User: How does a binder cover a helical surface where exposed leucines and phenylalanines lie among charged side chains? That is the problem posed by this DUF892 family protein from Flavobacterium sp.

Target sequence: MIIKNHIIENINRDKSDNDCSFFIEELLSIYNSEKKLNLSLPVMILNAKTPKIANGLIKHLKFTQEHLLRLETLFSSLNEPIKN

Starting 64-residue minibinder: PSPEEIERAVEKFLEGVPDPEEVEELARELAEENPDLARNFQFNNLSHQMKRLLARFRRRRRRQ

Computed backbone of the complex, before any changes:
Amino acid sequence: MIIKNHIIENINRDKSDNDCSFFIEELLSIYNSEKKLNLSLPVMILNAKTPKIANGLIKHLKFTQEHLLRLETLFSSLNEPIKN
Amino acid sequence: PSPEEIERAVEKFLEGVPDPEEVEELARELAEENPDLARNFQFNNLSHQMKRLLARFRRRRRRQ
């Protein structure tokens, strides 16, 4: 059955590529979520009602900015440009 | 990119993420203070997300 063998070969090839592609897709989803958080955090900080929450959000904003830079570096090193 | 490069990059990334317990506490406190704002934006616990992603990646490789 030539068609069945071809499908099996494609599934095996797709499985190997799919593992790497799956990982890249998930990293892009995380990156987009971090971008949305980075845009929302200043408004959240302005609306914080206690210094504890405001300071925690400010600390998290610094982490988010660092994470975006590191994710962009990671994508560049993996030769995966980010569309923006 | 090779699977080994991906794993090293994730492991290096995890060294710089905030403490997951602190992130969860902040998210809980924000939800108590301003539920509408917290609902419109859900905190990502990046440490947990990256660890889960790495574990899923390693499990799929081990089955091959």
């Amino acid at each position: 059955m030539i068609i069945k063998n071809h499908i099996i070969e494609n599934i095996n090839r797709d499985k190997s590529d799919n593992d790497c592609s799956f990982f890249i897709e998930e990293l892009l989803s995380i990156y987009n979520s971090e971008k949305k958080l980075n845009l929302s955090l200043p408004v959240m900080i302005l609306n914080a009602k206690t210094p504890k929450i405001a300071n925690g959000l400010i600390k998290h904003l610094k982490f988010t900015q660092e994470h975006l830079l590191r994710l962009e570096t990671l994508f560049s090193s993996l030769n995966e440009p980010i569309k923006n | 990119p090779s699977p080994e490069e991906i794993e090293r990059a994730v492991e290096k990334f995890l060294e710089g993420v905030p403490d997951p317990e602190e992130v969860e506490e902040l998210a809980r406190e924000l939800a108590e203070e301003n539920p509408d704002l917290a609902r419109n934006f859900q905190f990502n616990n990046l440490s947990h997300q990256m660890k889960r992603l790495l574990a899923r990646f390693r499990r799929r490789r081990r089955r091959q």

Expert: It has to bury the nonpolar groups while leaving the charges paired or in water. The starting binder covers target F23, L27, M44 and L57 with hydrophobic side chains and forms salt bridges to target D19, K52 and K59. All structures and binding outcomes here are computed, with no measured affinities behind them. Each design makes replacements in the baseline, the best binder so far.

User: What does L53Y do in the binder's fourth helix?

Expert: It is predicted to be harmful. Leucine rests against target F22, F23, E26 and L27, whereas the tyrosine design cannot be placed reliably. Burying a hydroxyl may be costly, but there are no dependable contacts to confirm that.

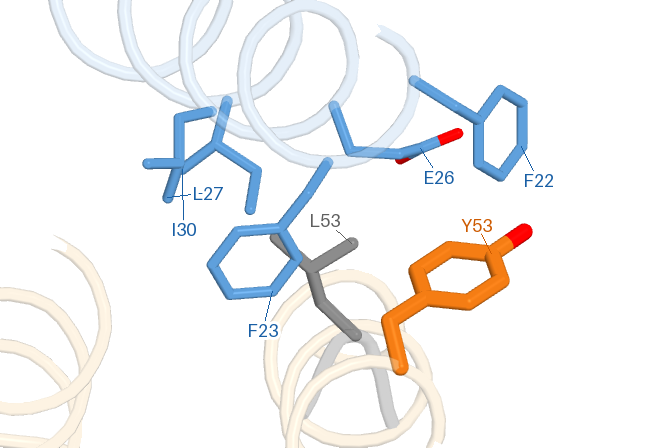
Binder L53Y beside target F22, F23, E26, L27 and I30, with the old side chain gray, the new one orange and target residues blue. In every panel, a dashed line is a polar contact in that particular model; the text follows the consensus of the predictions, so the two can differ.

User: And N44H with Q64L, both outside the helices?

Expert: The pair is predicted to be harmless, leaving the baseline unchanged. Binder N44 only grazes the target, while histidine hydrogen-bonds to target S33 and touches target L37. Position 64 goes from marginal contact to nothing steady. Lost packing elsewhere may offset the gains.

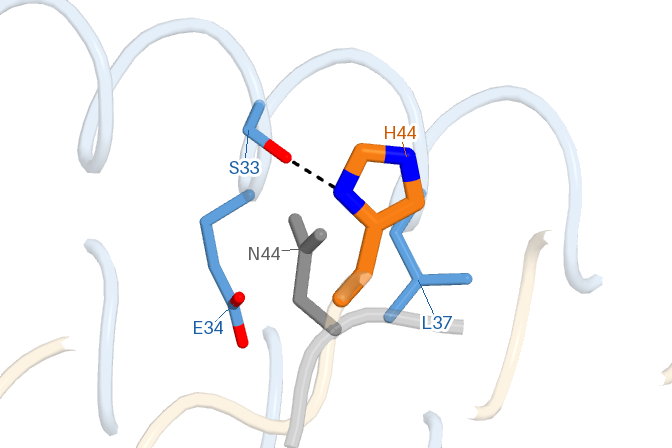
Binder N44H with target S33, E34 and L37.

User: What about I6V in the first helix?

Expert: It is expected to make little difference. The shorter valine loses target C20 but keeps target F23, which seems sufficient here. Isoleucine stays.

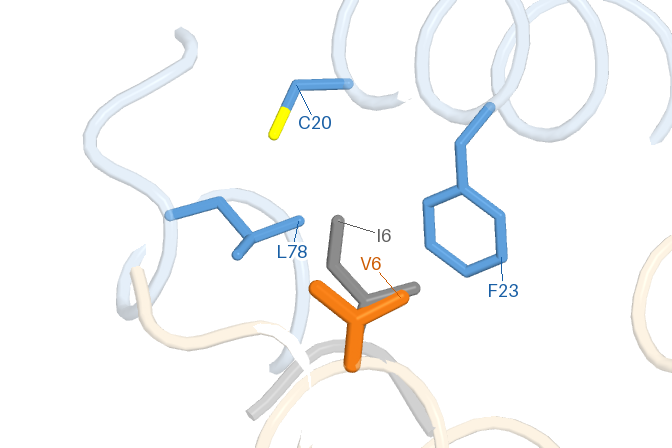
Binder I6V near target C20, F23 and L78.

User: Suppose I6T comes with the loop replacement F41V?

Expert: Together they are predicted to be harmless, and neither is kept. Threonine also holds target F23 without C20. Valine retains target M44 but gives up target L37 and S40, suggesting that the ring's full reach is dispensable in this design.

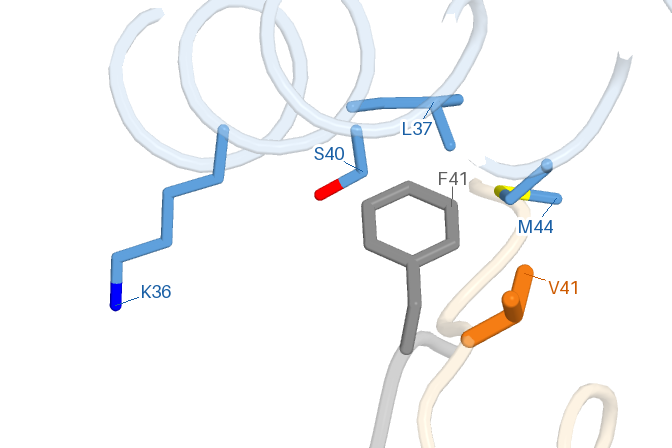
Binder F41V with target K36, L37, S40 and M44.

User: How do P1V, at the amino terminus, and L53W fare?

Expert: They are expected neither to help nor to hurt, so the baseline stands. Valine touches target L78 as proline does. Tryptophan trades target F22 for I30 and hydrogen-bonds to the backbone of target F23, while binder I6 and V10 lose that residue. Since this large ring is accommodated, size alone seems not to explain the tyrosine result.

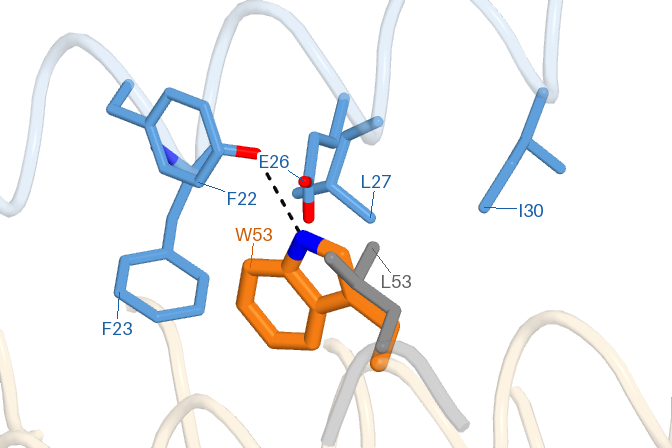
Binder L53W among target F22, F23, E26, L27 and I30.

User: What happens with S2T, just before the first helix?

Expert: It is predicted to be very helpful, and this design becomes the baseline. Serine has no steady target contact, and threonine merely brushes target C20. Elsewhere, the backbone of binder G16 gains a hydrogen bond to target R70, and binder R61 takes over from R60 in packing against target D19. The local contact hardly explains so large a gain; threonine might influence how the helix begins and sits.

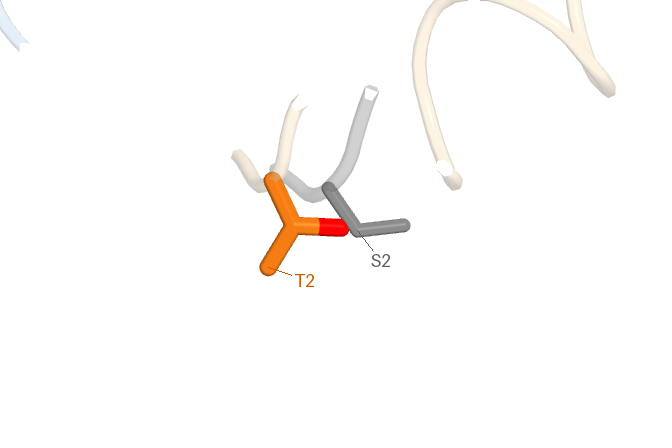
Binder S2T, with no target residue near enough to draw.

User: With T2 in place, what does A9L do in the first helix?

Expert: It is expected to hurt badly. Alanine lightly touches target L74, S77 and L78, whereas leucine settles against L74. Meanwhile, binder I6 loses target L78, and the backbone bond from binder G16 moves from target R70 to H67. The added bulk may displace the helix.

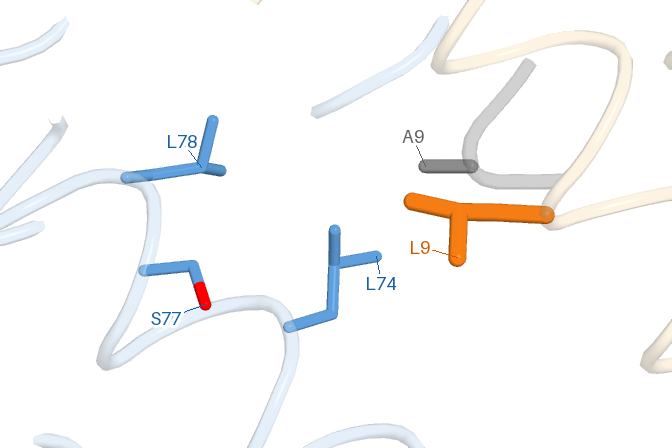
Binder A9L facing target L74, S77 and L78.

User: And P1Q?

Expert: This replacement is predicted to be very harmful. Glutamine keeps target L78 and adds target P81, yet binder P3, I6 and F57 all lose target C20. Valine is tolerated in the earlier pair, so a compact nonpolar residue may seat this end better.

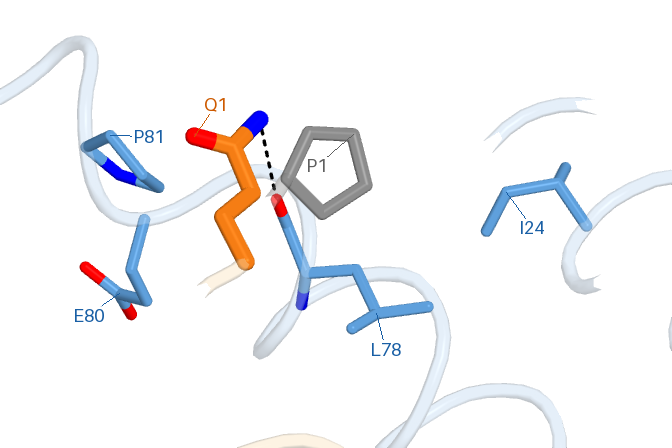
Binder P1Q with target I24, L78, E80 and P81.

User: What about E33A in the second helix with F57W in the fourth?

Expert: The combination is expected to hurt greatly. Glutamate hydrogen-bonds to the backbone of target K49 and T50, while alanine only skims target K49 and I53. Tryptophan keeps phenylalanine's partners, target D19, C20 and F23. Losing the grip on the target loop is a plausible cause, although the two replacements are not separated.

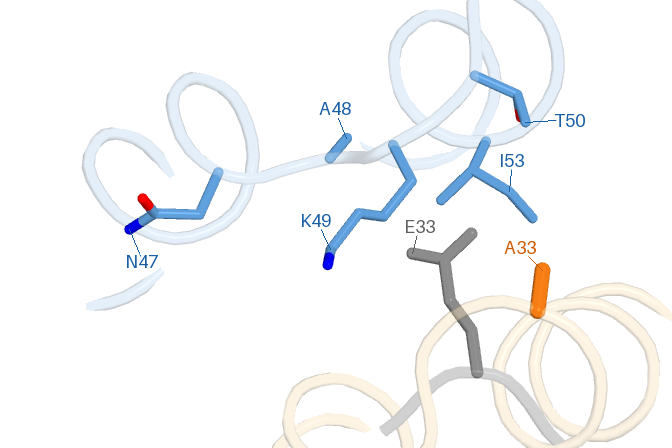
Binder E33A beside target A48, K49, T50 and I53.

User: How does R60H fare in the fourth helix?

Expert: It is predicted to be harmful. Arginine makes a salt bridge with target D19 and a backbone hydrogen bond to target K15. Histidine touches target D19 and F22 but makes neither bond. Shorter and mostly neutral, it is probably a poorer partner for the carboxylate.

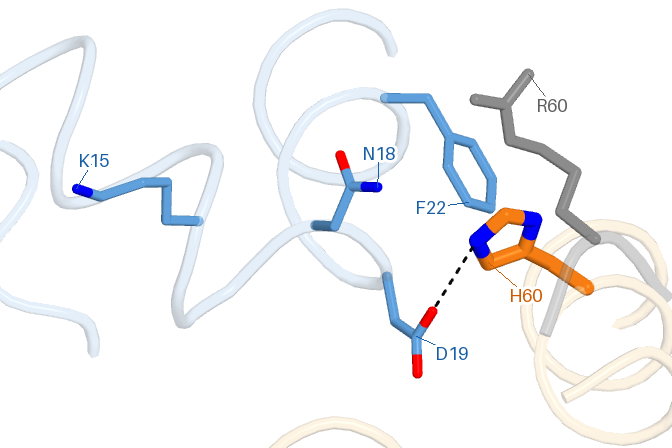
Binder R60H with target K15, N18, D19 and F22.

User: What does G16E do at the end of the first helix?

Expert: It is expected to hurt. Glutamate forms a salt bridge with target R70, and the backbone hydrogen bond shifts from there to target H67. However, binder Q49 loses target I30 and binder F57 loses target C20. The new charge pair may not repay that packing.

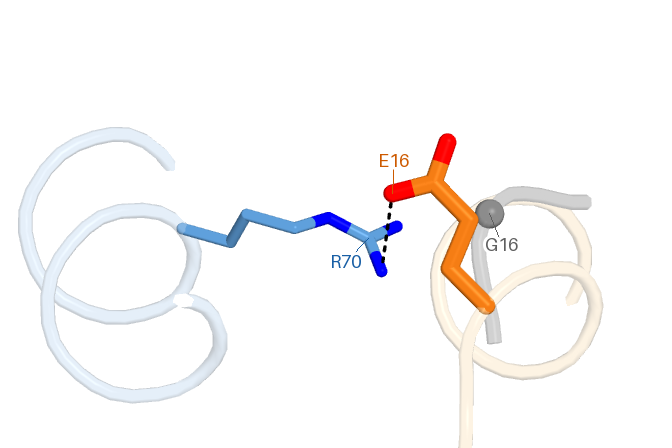
Binder G16E beside target R70.

User: And F13D in the first helix with R61Q in the fourth?

Expert: These are predicted to be very harmful. Phenylalanine lies against target R70 and L71. Aspartate bonds to target H67 and R70 but abandons L71, and glutamine drops arginine's contact with target D19. Polar bonds may substitute poorly for a buried ring, though either replacement could contribute.

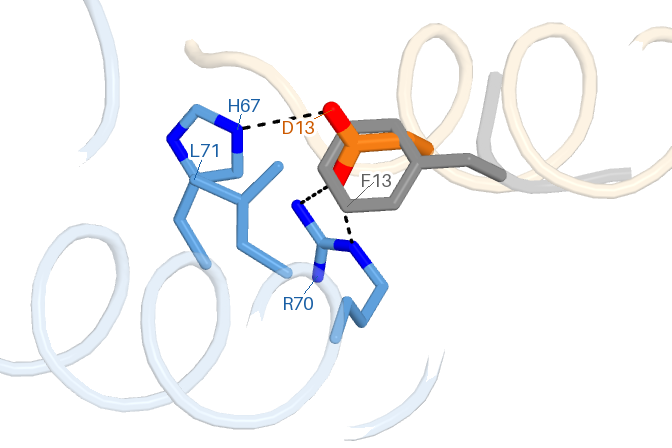
Binder F13D with target H67, R70 and L71.

User: What about L53T?

Expert: Threonine is expected to hurt severely. In this baseline, leucine spans target F22, F23, E26, L27 and I30, while threonine reaches only F23 and E26. A small polar side chain probably leaves this patch underfilled, whereas leucine and tryptophan cover it.

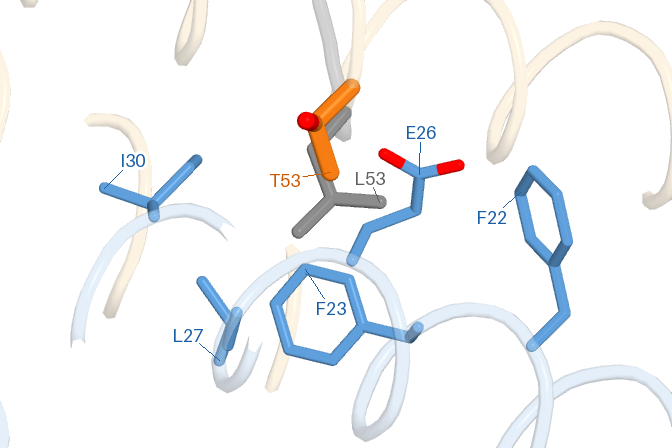
Binder L53T among target F22, F23, E26, L27 and I30.

User: Suppose G16E is paired with N34D, in the loop after the second helix?

Expert: The pair is predicted to be helpful, and both join T2 in the baseline. Glutamate offers target R70 a salt bridge in place of glycine's backbone bond. Aspartate reaches target K49, where asparagine has no steady contact, and binder A9 and F13 gain target L78 and L74, respectively. Because G16E alone is expected to hurt, N34D makes the difference here, perhaps through attraction to the lysine. Its effect without E16 is unknown.

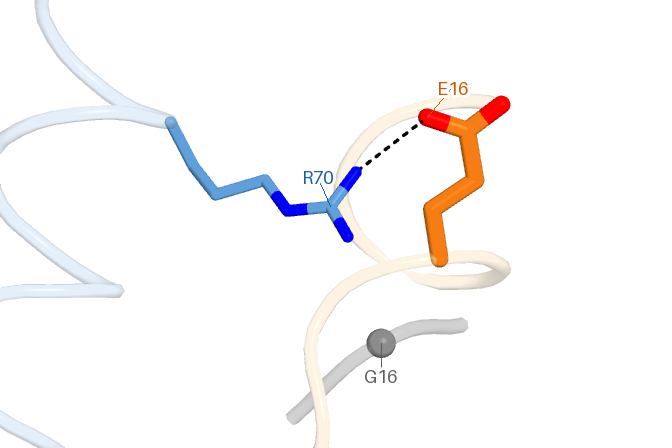
Binder G16E with target R70.

User: What do N44S and Q64N do to this baseline?

Expert: They are predicted to be harmless and are not carried forward. Before and after, position 44 only grazes target E34 and position 64 target K15, so little seems to depend on them.

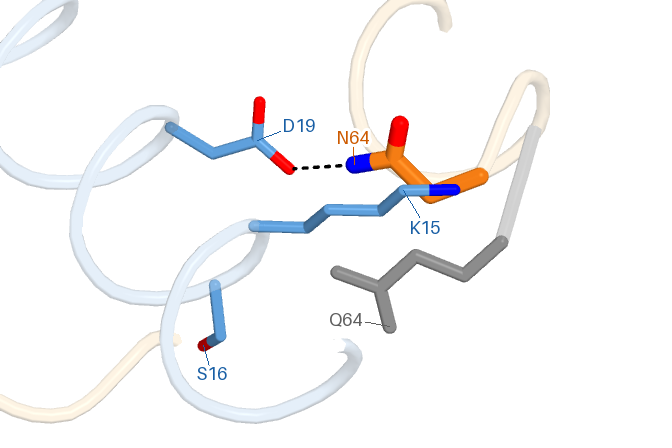
Binder Q64N near target K15, S16 and D19.

User: And V23I in the second helix?

Expert: It is expected to change little. Both side chains rest on target H60, and the extra carbon finds no new partner. Valine stays.

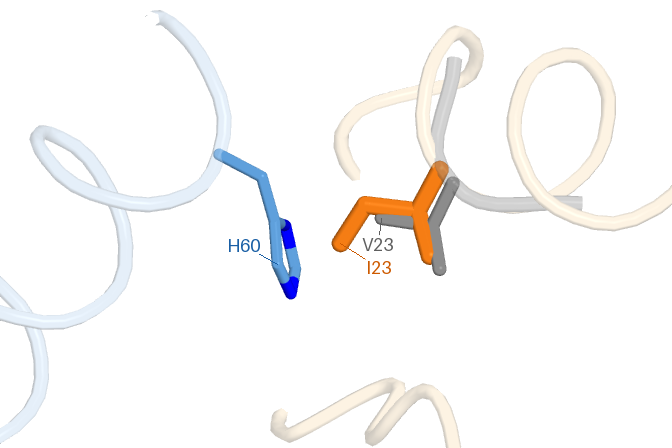
Binder V23I against target H60.

User: How about the loop replacement D19T with E29D in the second helix?

Expert: This design is expected to hurt binding considerably. Binder position 19 has no steady target contact either way, and the shorter aspartate keeps the salt bridge to target K52, so direct contacts do not explain it. Binder A9, V17 and P20 lose their packing, which hints at an indirect shift.

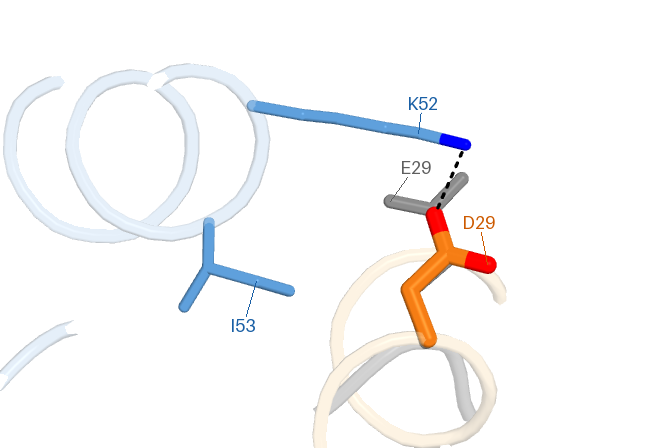
Binder E29D with target K52 and I53.

User: What happens when A9L accompanies F41L?

Expert: Together they are predicted to be very harmful. Binder L9 keeps target L78 and adds target S77, but binder I6 again loses L78. Position 41 leaves target S40 and M44 for target H60. The outcome agrees with A9L alone, though the share due to F41L is unclear.

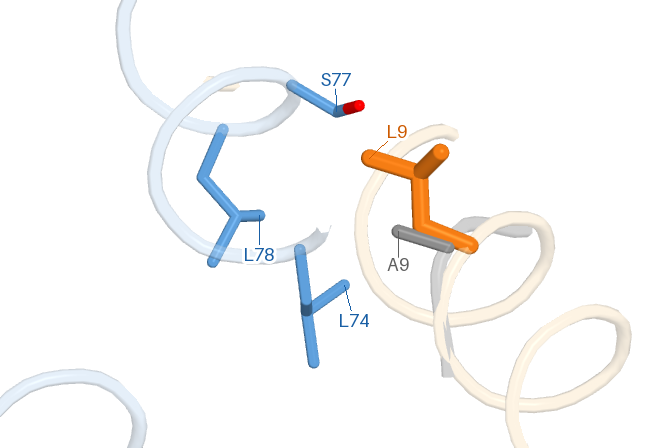
Binder A9L beside target L74, S77 and L78.

User: And L26Y in the second helix with L37I in the third?

Expert: They are expected to hurt. Binder L26 lies across target G56, L57 and H60. Tyrosine hydrogen-bonds to that histidine but moves toward target K59 and F63. Isoleucine gives up target M44 and only brushes target I53 and L57. Either loss of snug nonpolar contact could matter.

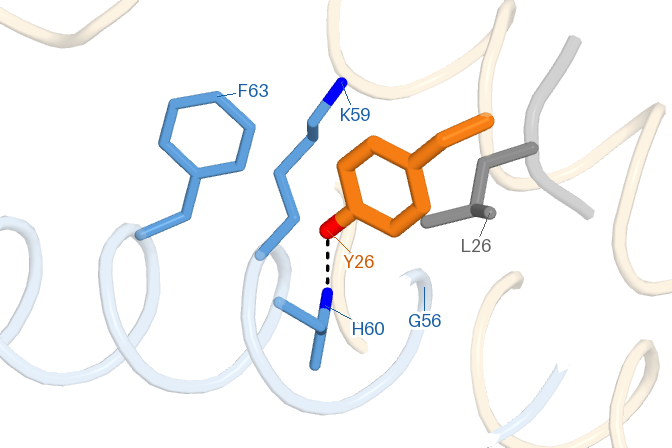
Binder L26Y with target G56, K59, H60 and F63, the old binder overlaid on the new pose.

User: Which design is best overall?

Expert: The one carrying S2T, G16E and N34D, which is predicted to bind far better than the start and has a confidently modelled interface.

Final sequence: PTPEEIERAVEKFLEEVPDPEEVEELARELAEEDPDLARNFQFNNLSHQMKRLLARFRRRRRRQ

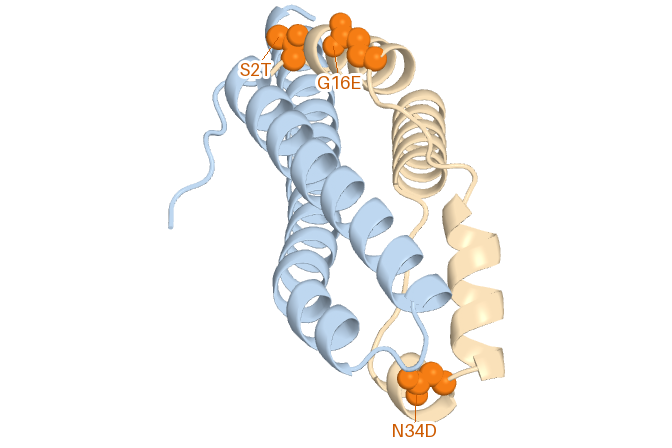
The whole final complex, with the target pale blue, the binder pale orange and side chains that differ from the start as orange spheres.

User: What does this target want from a binder?

Expert: The predictions favor a closely fitted hydrophobic center. Binder I6, V10, L53 and F57 surround target F23, binder F13 covers target L71 and L74, binder L26 lies on target L57, and binder L37 and F41 meet target M44. They also favor threonine at binder position 2, a compact nonpolar residue at 1 and a small one at 9.

Around the rim, they favor complementary polar groups: binder E22 and E29 for target K59 and K52, binder E33 for target T50, and binder R56 and R60 for target E26 and D19. Binder E16, facing target R70, is favored in company with D34, facing target K49. Binder positions 6, 23, 44 and 64 appear tolerant of the replacements tried.

The predictions argue against leucine at 9, glutamine at 1, tyrosine or threonine at 53 and histidine at 60. Less certainly, because those replacements come in pairs, they discourage removing the ring at 13 or the carboxylate at 33. A new polar bond is generally not favored when it costs existing packing.